# A nanobody interface on an ArsR-family regulator

A surface that mixes oily and charged side chains poses a chemical problem: a binder must cover the former without stranding the latter away from water. Such a site was presented by an ArsR-family DNA-binding transcriptional regulator from Streptosporangiales, here paired with a nanobody. All structures, like all reported gains, losses and neutral effects, were computed estimates rather than measurements.

Target sequence: MVTGRTFEALAHERRRQVLRILRTHDQLSAGEIAAHLSISRPTLSGHLNVLKDADLIVGERDGTTIWYRLNTSVMEDVLYLVFDLMSKEHTAVTRVEPLPCDRGASVPEAV

Starting nanobody: QVQLQESGGGLVQAGGSLRLSCAASGNSISDLLIGWYRQAPGKEREFVAAIFTRGATFYADSVKGRFTISRDNAKNTVYLQMNSLKPEDTAVYYCASLILGYWGQGTQVTVSS

Modelled complex:
């Protein structure tokens, strides 16, 4: 679901860098992300929390490690919004209720 | 781990039609936002069309009304139907998973006058 928090999370350069790295990897731990960006773990932790609260990334715990990956459903919703805003005509699309509430549901089952 | 493979390119006369295919493996096409891009020699790669997982489609102005993007989940394939082709459509056409950043190898489309 795309909200004002989604756009606030995207506005920061470091958070966009996190998303880019997660786009090219299946999943990464916080330590691996910090190493890729050459930033401290405390600095990264704040950014990861903002991204998680905005639903742009998902953390999955496996033992003592949290593995992060992109939330592709939310990323797609952001792109849809931009494409729709740039459209000069009403496209006959599968209608999802406009923001702030709607999600095209792709529901990963928890296991 | 998505692999995308284009096919269906070739040589066609102006005014003709061609259908490109983008077959996915390693993931279900129904879970992917797929786009088509093209690159003519000496030019930047440009957006052509996209189909969202929920079925919404978007097109570049230069191809609206002539190209149609569609998806066949049973064949795990996205198609680009290209009608009323012009010499300006000559390019290498690529399919991509826009969110995940996986690209196919490209298929050449050449439109002769």
């Amino acid at each position: 679901m795309v909200t004002g928090r989604t756009f606030e999370a995207l506005a920061h350069e470091r958070r966009r860098q996190v998303l880019r790295i997660l786009r090219t990897h299946d999943q990464l731990s916080a330590g691996e992300i910090a190493a890729h960006l050459s930033i401290s773990r405390p600095t990264l932790s704040g950014h990861l929390n903002v991204l998680k609260d905005a639903d742009l990334i998902v953390g999955e715990r496996d033992g003592t490690t949290i593995w992060y990956r992109l939330n592709t459903s939310v990323m797609e919703d952001v792109l849809y919004l931009v494409f729709d805003l740039m459209s000069k005509e009403h496209t006959a699309v599968t209608r999802v209720e406009p923001l702030p509430c709607d999600r095209g549901a792709s529901v990963p089952e928890a296991v | 781990q998505v692999q995308l493979q284009e096919s269906g390119g070739g040589l066609v006369q102006a005014g003709g039609s061609l259908r490109l295919s983008c077959a996915a493996s390693g993931n279900s096409i129904s879970d992917l936002l797929i786009g088509w891009y093209r690159q003519a020699p000496g030019k930047e790669r440009e957006f052509v069309a996209a189909i969202f997982t929920r079925g919404a489609t978007f097109y570049a102005d230069s191809v609206k009304g002539r190209f149609t993007i569609s998806r066949d989940n049973a064949k795990n394939t996205v198609y680009l139907q290209m009608n009323s082709l012009k010499p300006e459509d000559t390019a290498v056409y690529y399919c991509a998973s826009l969110i995940l950043g996986y690209w196919g190898q490209g298929t050449q489309v050449t439109v002769s006058s």

Numbering runs sequentially along each chain, without an antibody scheme. Initially, the binder's CDR2 loop lay across a target helix bearing Glu76, Leu79, Tyr80 and Phe83, while CDR3 reached the target's Arg23. Each design carried two swaps in the binder and was compared with the reference, the best design so far.

## CDR2 and the flanking loops

The first design combined A56L and F58I, and its predicted effect was strongly negative. In CDR2, Ala56 had rested against the target's Tyr80, and Phe58 against Tyr80, Phe83 and Asp84. The variant could not be placed reliably; crowding at 56 or loss of the flat ring at 58 may have been responsible.

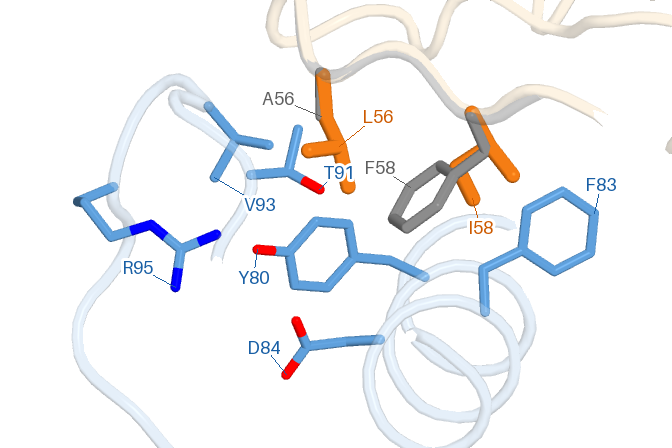
A56L and F58I laid onto the earlier pose near the target's Tyr80, Phe83 and Asp84, with old side chains gray, new ones orange and target residues blue. Each close-up shows one of several predicted models, with close polar atoms joined by dashes; some don't hold up in repeat predictions, and the text doesn't count them.

With R54Q and F58M, computed binding also fell sharply. Neutral glutamine could not reproduce the salt bridge from the binder's Arg54 to the target's Asp77, and flexible methionine was perhaps a poor substitute for a rigid ring. No dependable pose emerged.

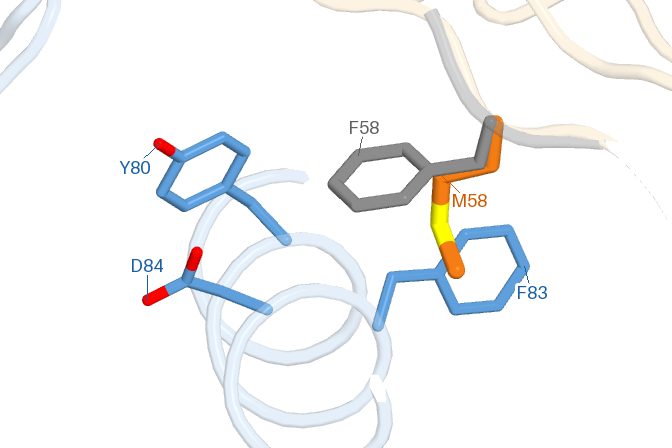
F58M laid onto the earlier pose beside the target's Tyr80, Phe83 and Asp84.

L33H with I99W was predicted to be severely damaging. Leu33 in CDR1 had touched the target's Glu76 and Leu79, while Ile99 in CDR3 had nestled among Thr72, Met75, Glu76 and Leu79. The binding geometry became uncertain, possibly because these snug positions did not suit a polar histidine or a bulky tryptophan.

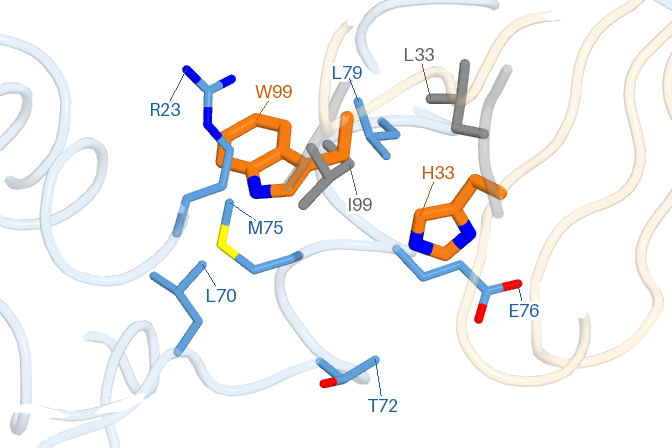
L33H and I99W with the target's Thr72, Met75, Glu76 and Leu79.

A design carrying G55Y and G101Q was far less likely to bind, by the model, and had no trustworthy pose. Gly55 in CDR2 had made no lasting contact, and Gly101 in CDR3 had only grazed the target's Arg23, so lost contacts did not explain the result. Glycine permits unusual backbone angles, which one of the loops may have needed.

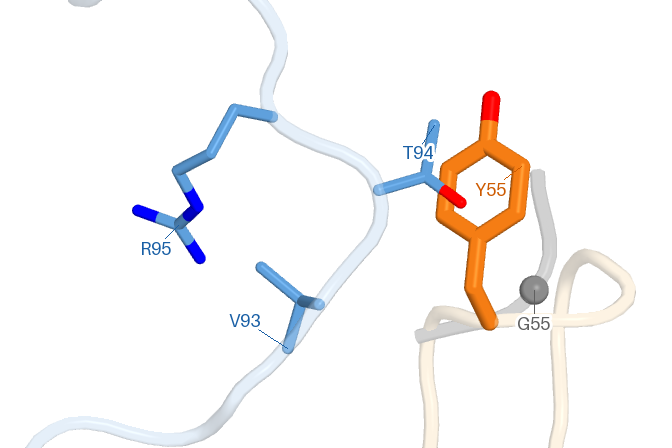
G55Y laid onto the earlier pose near the target's Val93, Thr94 and Arg95.

Pairing R54Y with I99W was predicted to be very harmful. It removed the charge facing the target's Asp77 and again enlarged the side chain beside Met75 and Leu79. The model could not settle on a pose. That both tryptophan designs behaved this way suggested limited room at binder position 99.

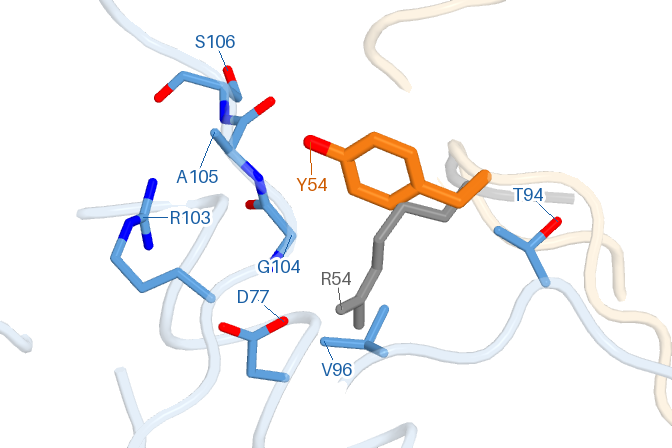
R54Y laid onto the earlier pose near the target's Asp77, Thr94 and Val96.

For F52Y with L98F, computed binding dropped steeply. Phe52 in CDR2 had sat amid the target's Glu76, Leu79, Tyr80 and Phe83, and Leu98 in CDR3 had hydrogen-bonded to Arg23 through its backbone. With no reliable pose, a hydroxyl buried at 52 and an ill-fitting ring at 98 both remained plausible causes.

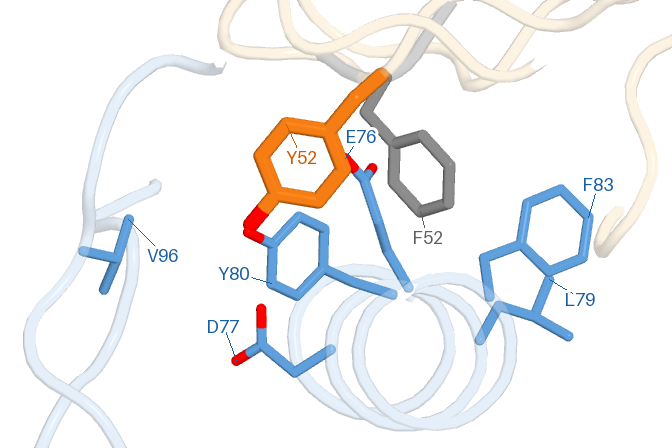
F52Y laid onto the earlier pose among the target's Glu76, Leu79, Tyr80 and Phe83.

## Around the target's Phe83 and Arg23

The predicted effect of F58T and G101D was negative. Threonine was probably too small to cover the target's Tyr80 and Phe83 as Phe58 had. Aspartate brought a complementary charge to a position near Arg23, but the pose was too uncertain to assign it a contact.

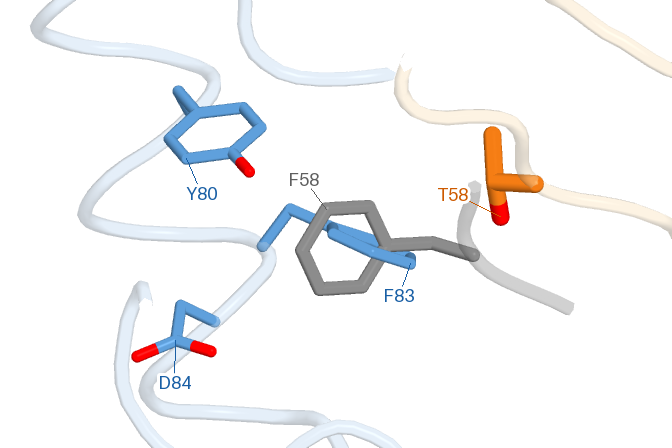
F58T with the target's Tyr80, Phe83 and Asp84.

A50T and R54K, both in CDR2, were predicted to be tolerated, with essentially no change. In a shifted pose, Thr50 pressed against the target's Phe83, which alanine had only brushed. Lys54 lost the salt bridge to Asp77 and merely skimmed Glu76. Gain and loss may have cancelled, and the starting design remained the reference.

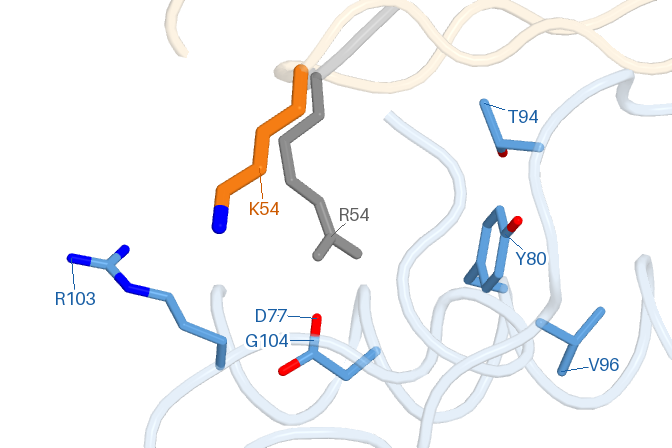
R54K near the target's Asp77 and Tyr80.

Combining L33Y and F52Y made binding much less likely, by the model. Both original side chains had met the target's Glu76 and Leu79, and the variant had no well-defined placement. The tyrosines added bulk and hydroxyl groups where space and hydrogen-bond partners may have been scarce.

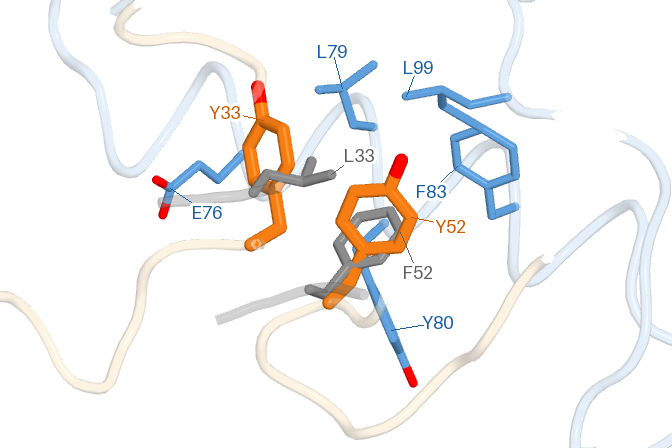
L33Y and F52Y with the target's Glu76, Leu79, Tyr80 and Phe83.

Computed binding went down with F58N and G101D. The pose moved, and Asn58 kept contact with the target's Phe83 but lost Tyr80 and Asp84. Meanwhile, Asp101 settled against Arg23 and Thr24, and the binder's Leu100 reached Thr72. These additions apparently did not make up for the missing ring.

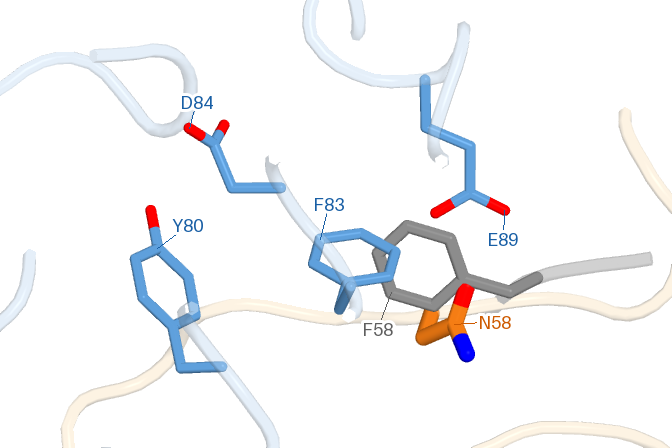
F58N with the target's Tyr80, Phe83 and Asp84.

L98M together with G101D was predicted to be advantageous. Met98 retained the backbone hydrogen bond to the target's Arg23 and gained contact with Leu79 and Phe83, as suits a flexible, nonpolar chain. Asp101 formed a backbone-to-backbone hydrogen bond with Arg23 and leaned on Thr24, while the shifted pose again brought the binder's Leu100 to Thr72. Neither swap could be credited alone, and both passed into the new reference.

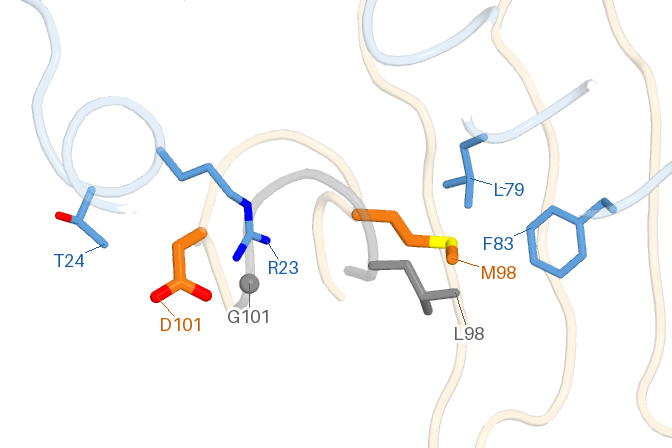
L98M and G101D with the target's Arg23, Thr24, Leu79 and Phe83.

Against this reference, G55N and F58Y were predicted to be harmful. Asn55, like glycine, found no steady partner. Tyr58 still met the target's Phe83 but lost Tyr80 as the pose changed, despite a new salt bridge between the binder's Asp101 and Arg23. Aromatic character alone may not have sufficed at 58.

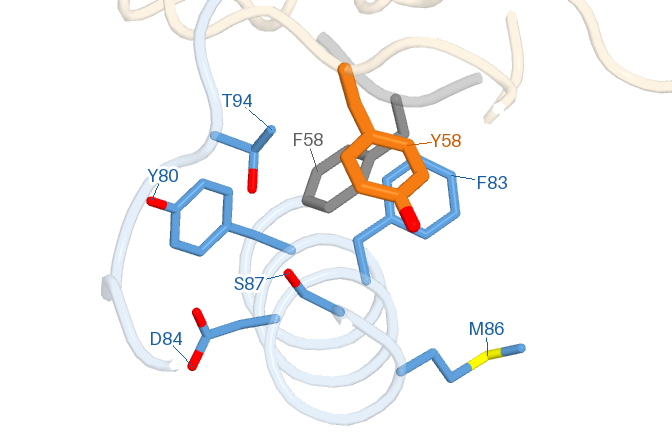
F58Y with the target's Tyr80, Phe83 and Asp84.

The next design introduced L33V and D101L, and computed binding went up. Val33 kept the contact with the target's Glu76. Leu101 preserved both the backbone bond to Arg23 and the contact with Thr24, implying that these needed no negative charge. As the pose shifted, the binder's framework Asp61 formed a salt bridge with the target's Lys88 and the binder's Leu100 reached Leu70, although Arg54 lost Asp77. The benefit may have come from this repositioning. Both swaps joined Met98 in the reference.

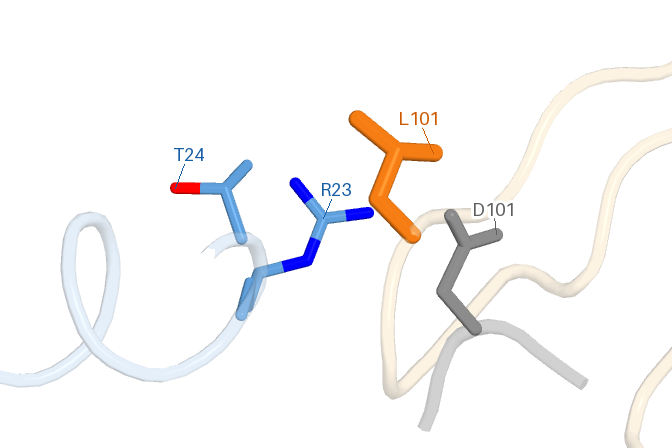
D101L beside the target's Arg23 and Thr24.

## CDR2 at Glu76 and the target's tail

T53V with Y102F had a negative predicted effect. In CDR2, Thr53 had hydrogen-bonded to the target's Glu76 through both backbone and hydroxyl; valine, similar in shape but nonpolar, kept only the backbone bond. Neither ring at CDR3 position 102 engaged the target steadily, and the binder's Leu101 slipped away from Thr24. The missing hydroxyl at 53 offered the simplest explanation.

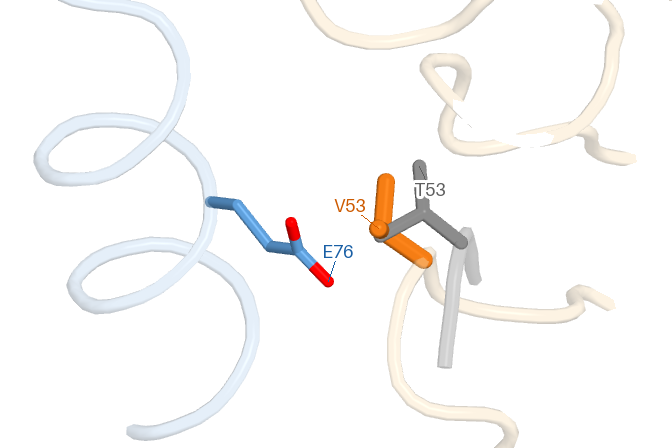
T53V beside the target's Glu76.

F52Y and A56Q were predicted to be highly damaging. Both added polar groups to side chains that had contacted the target's Tyr80, and no credible pose was found. Burying such groups without partners is costly and might have disrupted this patch.

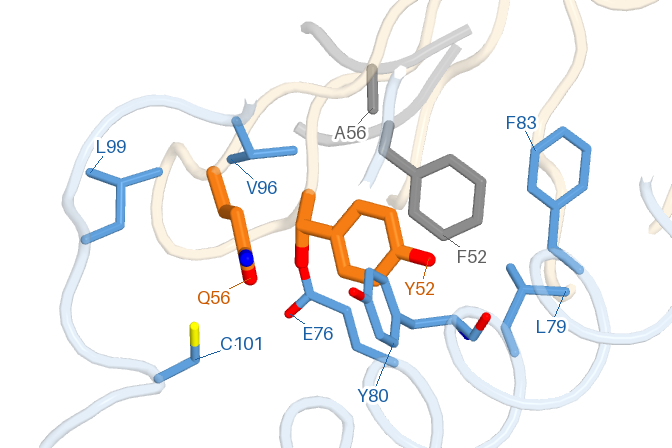
F52Y and A56Q with the target's Glu76, Leu79, Tyr80 and Phe83.

When F52Y was paired with T57K, computed binding again declined greatly, and the placement was unresolved. Thr57 in CDR2 had only lightly touched the target's Pro108, Glu109 and Ala110, so it had little to lose. Tyr52 had accompanied large losses with every partner swap, making its hydroxyl the likelier cause, although it was never tested alone.

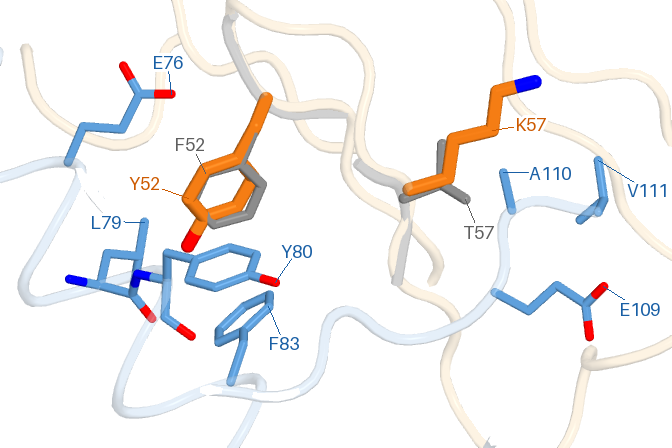
F52Y and T57K laid onto the earlier pose with the target's Tyr80, Phe83, Glu109 and Ala110.

With R54Y and T57R, the nanobody was less likely to bind, by the model. Arg54 had lain near the like-charged Arg95 of the target; Tyr54 instead hydrogen-bonded to it and contacted Glu76 and Tyr80. However, Arg57 found no stable partner, and in the altered pose the binder's Leu100 and Leu101 lost Leu70 and Thr24, respectively. Those losses seemingly outweighed the local gains, including a contact between the binder's Ala56 and the target's Val93.

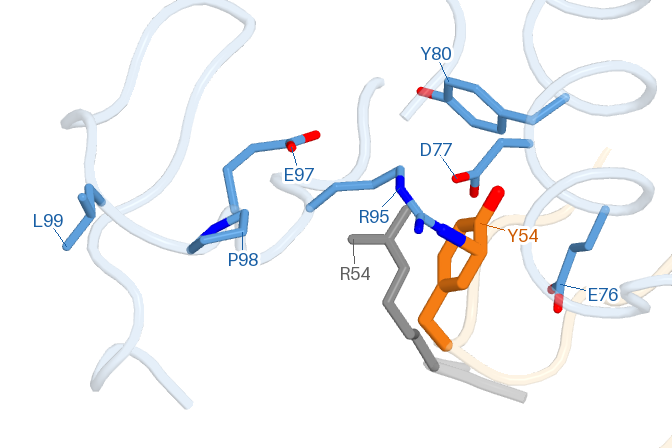
R54Y with the target's Glu76, Tyr80 and Arg95.

T53I with R54K had a strongly negative predicted effect. Ile53 kept the backbone bond to the target's Glu76 but lacked the hydroxyl bond, and Lys54 only brushed Glu76 and Arg95. The pose shifted, separating the binder's Leu100 from Leu70. Because R54K had earlier appeared in a neutral design, suspicion fell mainly on isoleucine, which resembled valine in offering the carboxylate a nonpolar side chain.

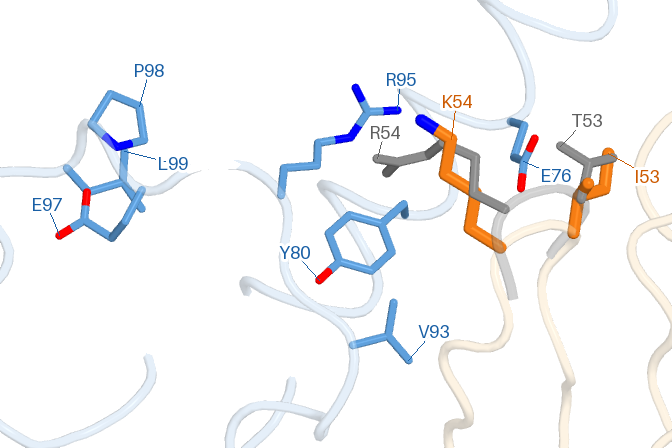
T53I and R54K with the target's Glu76, Tyr80 and Arg95.

## The interface as a whole

The best design overall carried L33V, L98M and G101L, the last reached by way of aspartate. It was predicted to be far more likely to bind than the starting nanobody, although its modelled interface was only moderately certain.

Final nanobody: QVQLQESGGGLVQAGGSLRLSCAASGNSISDLVIGWYRQAPGKEREFVAAIFTRGATFYADSVKGRFTISRDNAKNTVYLQMNSLKPEDTAVYYCASMILLYWGQGTQVTVSS

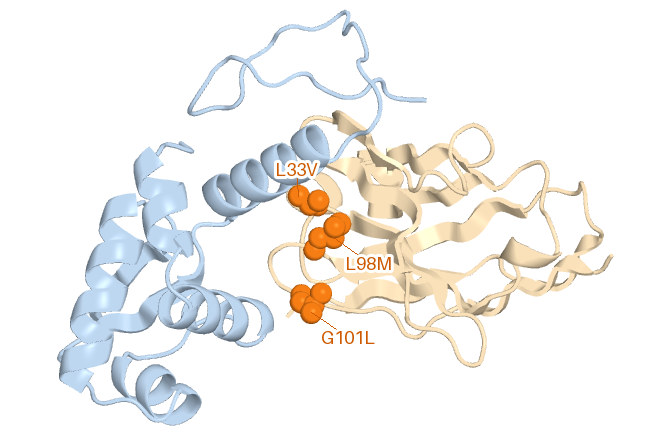
The final complex, with the target pale blue, the binder pale orange and side chains differing from the start shown as orange spheres.

Since the swaps came in pairs, preferences at single positions remained inferences. The predictions favored phenylalanine at binder positions 52 and 58, covering the target's Tyr80 and Phe83 with support from framework Phe47 and a small Ala56. At 53 they favored threonine, whose hydroxyl could bond to Glu76, and at 33 a compact aliphatic residue. In CDR3 they favored the nonpolar run of Met98, Ile99, Leu100 and Leu101, with side chains against the target's Thr24, Leu70, Met75, Leu79 and Phe83 and the backbone bonded to Arg23. The binder's Asp61 supplied a complementary charge for Lys88, whereas the salt bridge from position 54 appeared dispensable.

The predictions argued against tyrosine at 52, any tested replacement of Phe58, nonpolar side chains at 53, tryptophan at 99 and large rings at 33. They also disfavored local gains in CDR2 that came at the expense of CDR3's contacts with the target.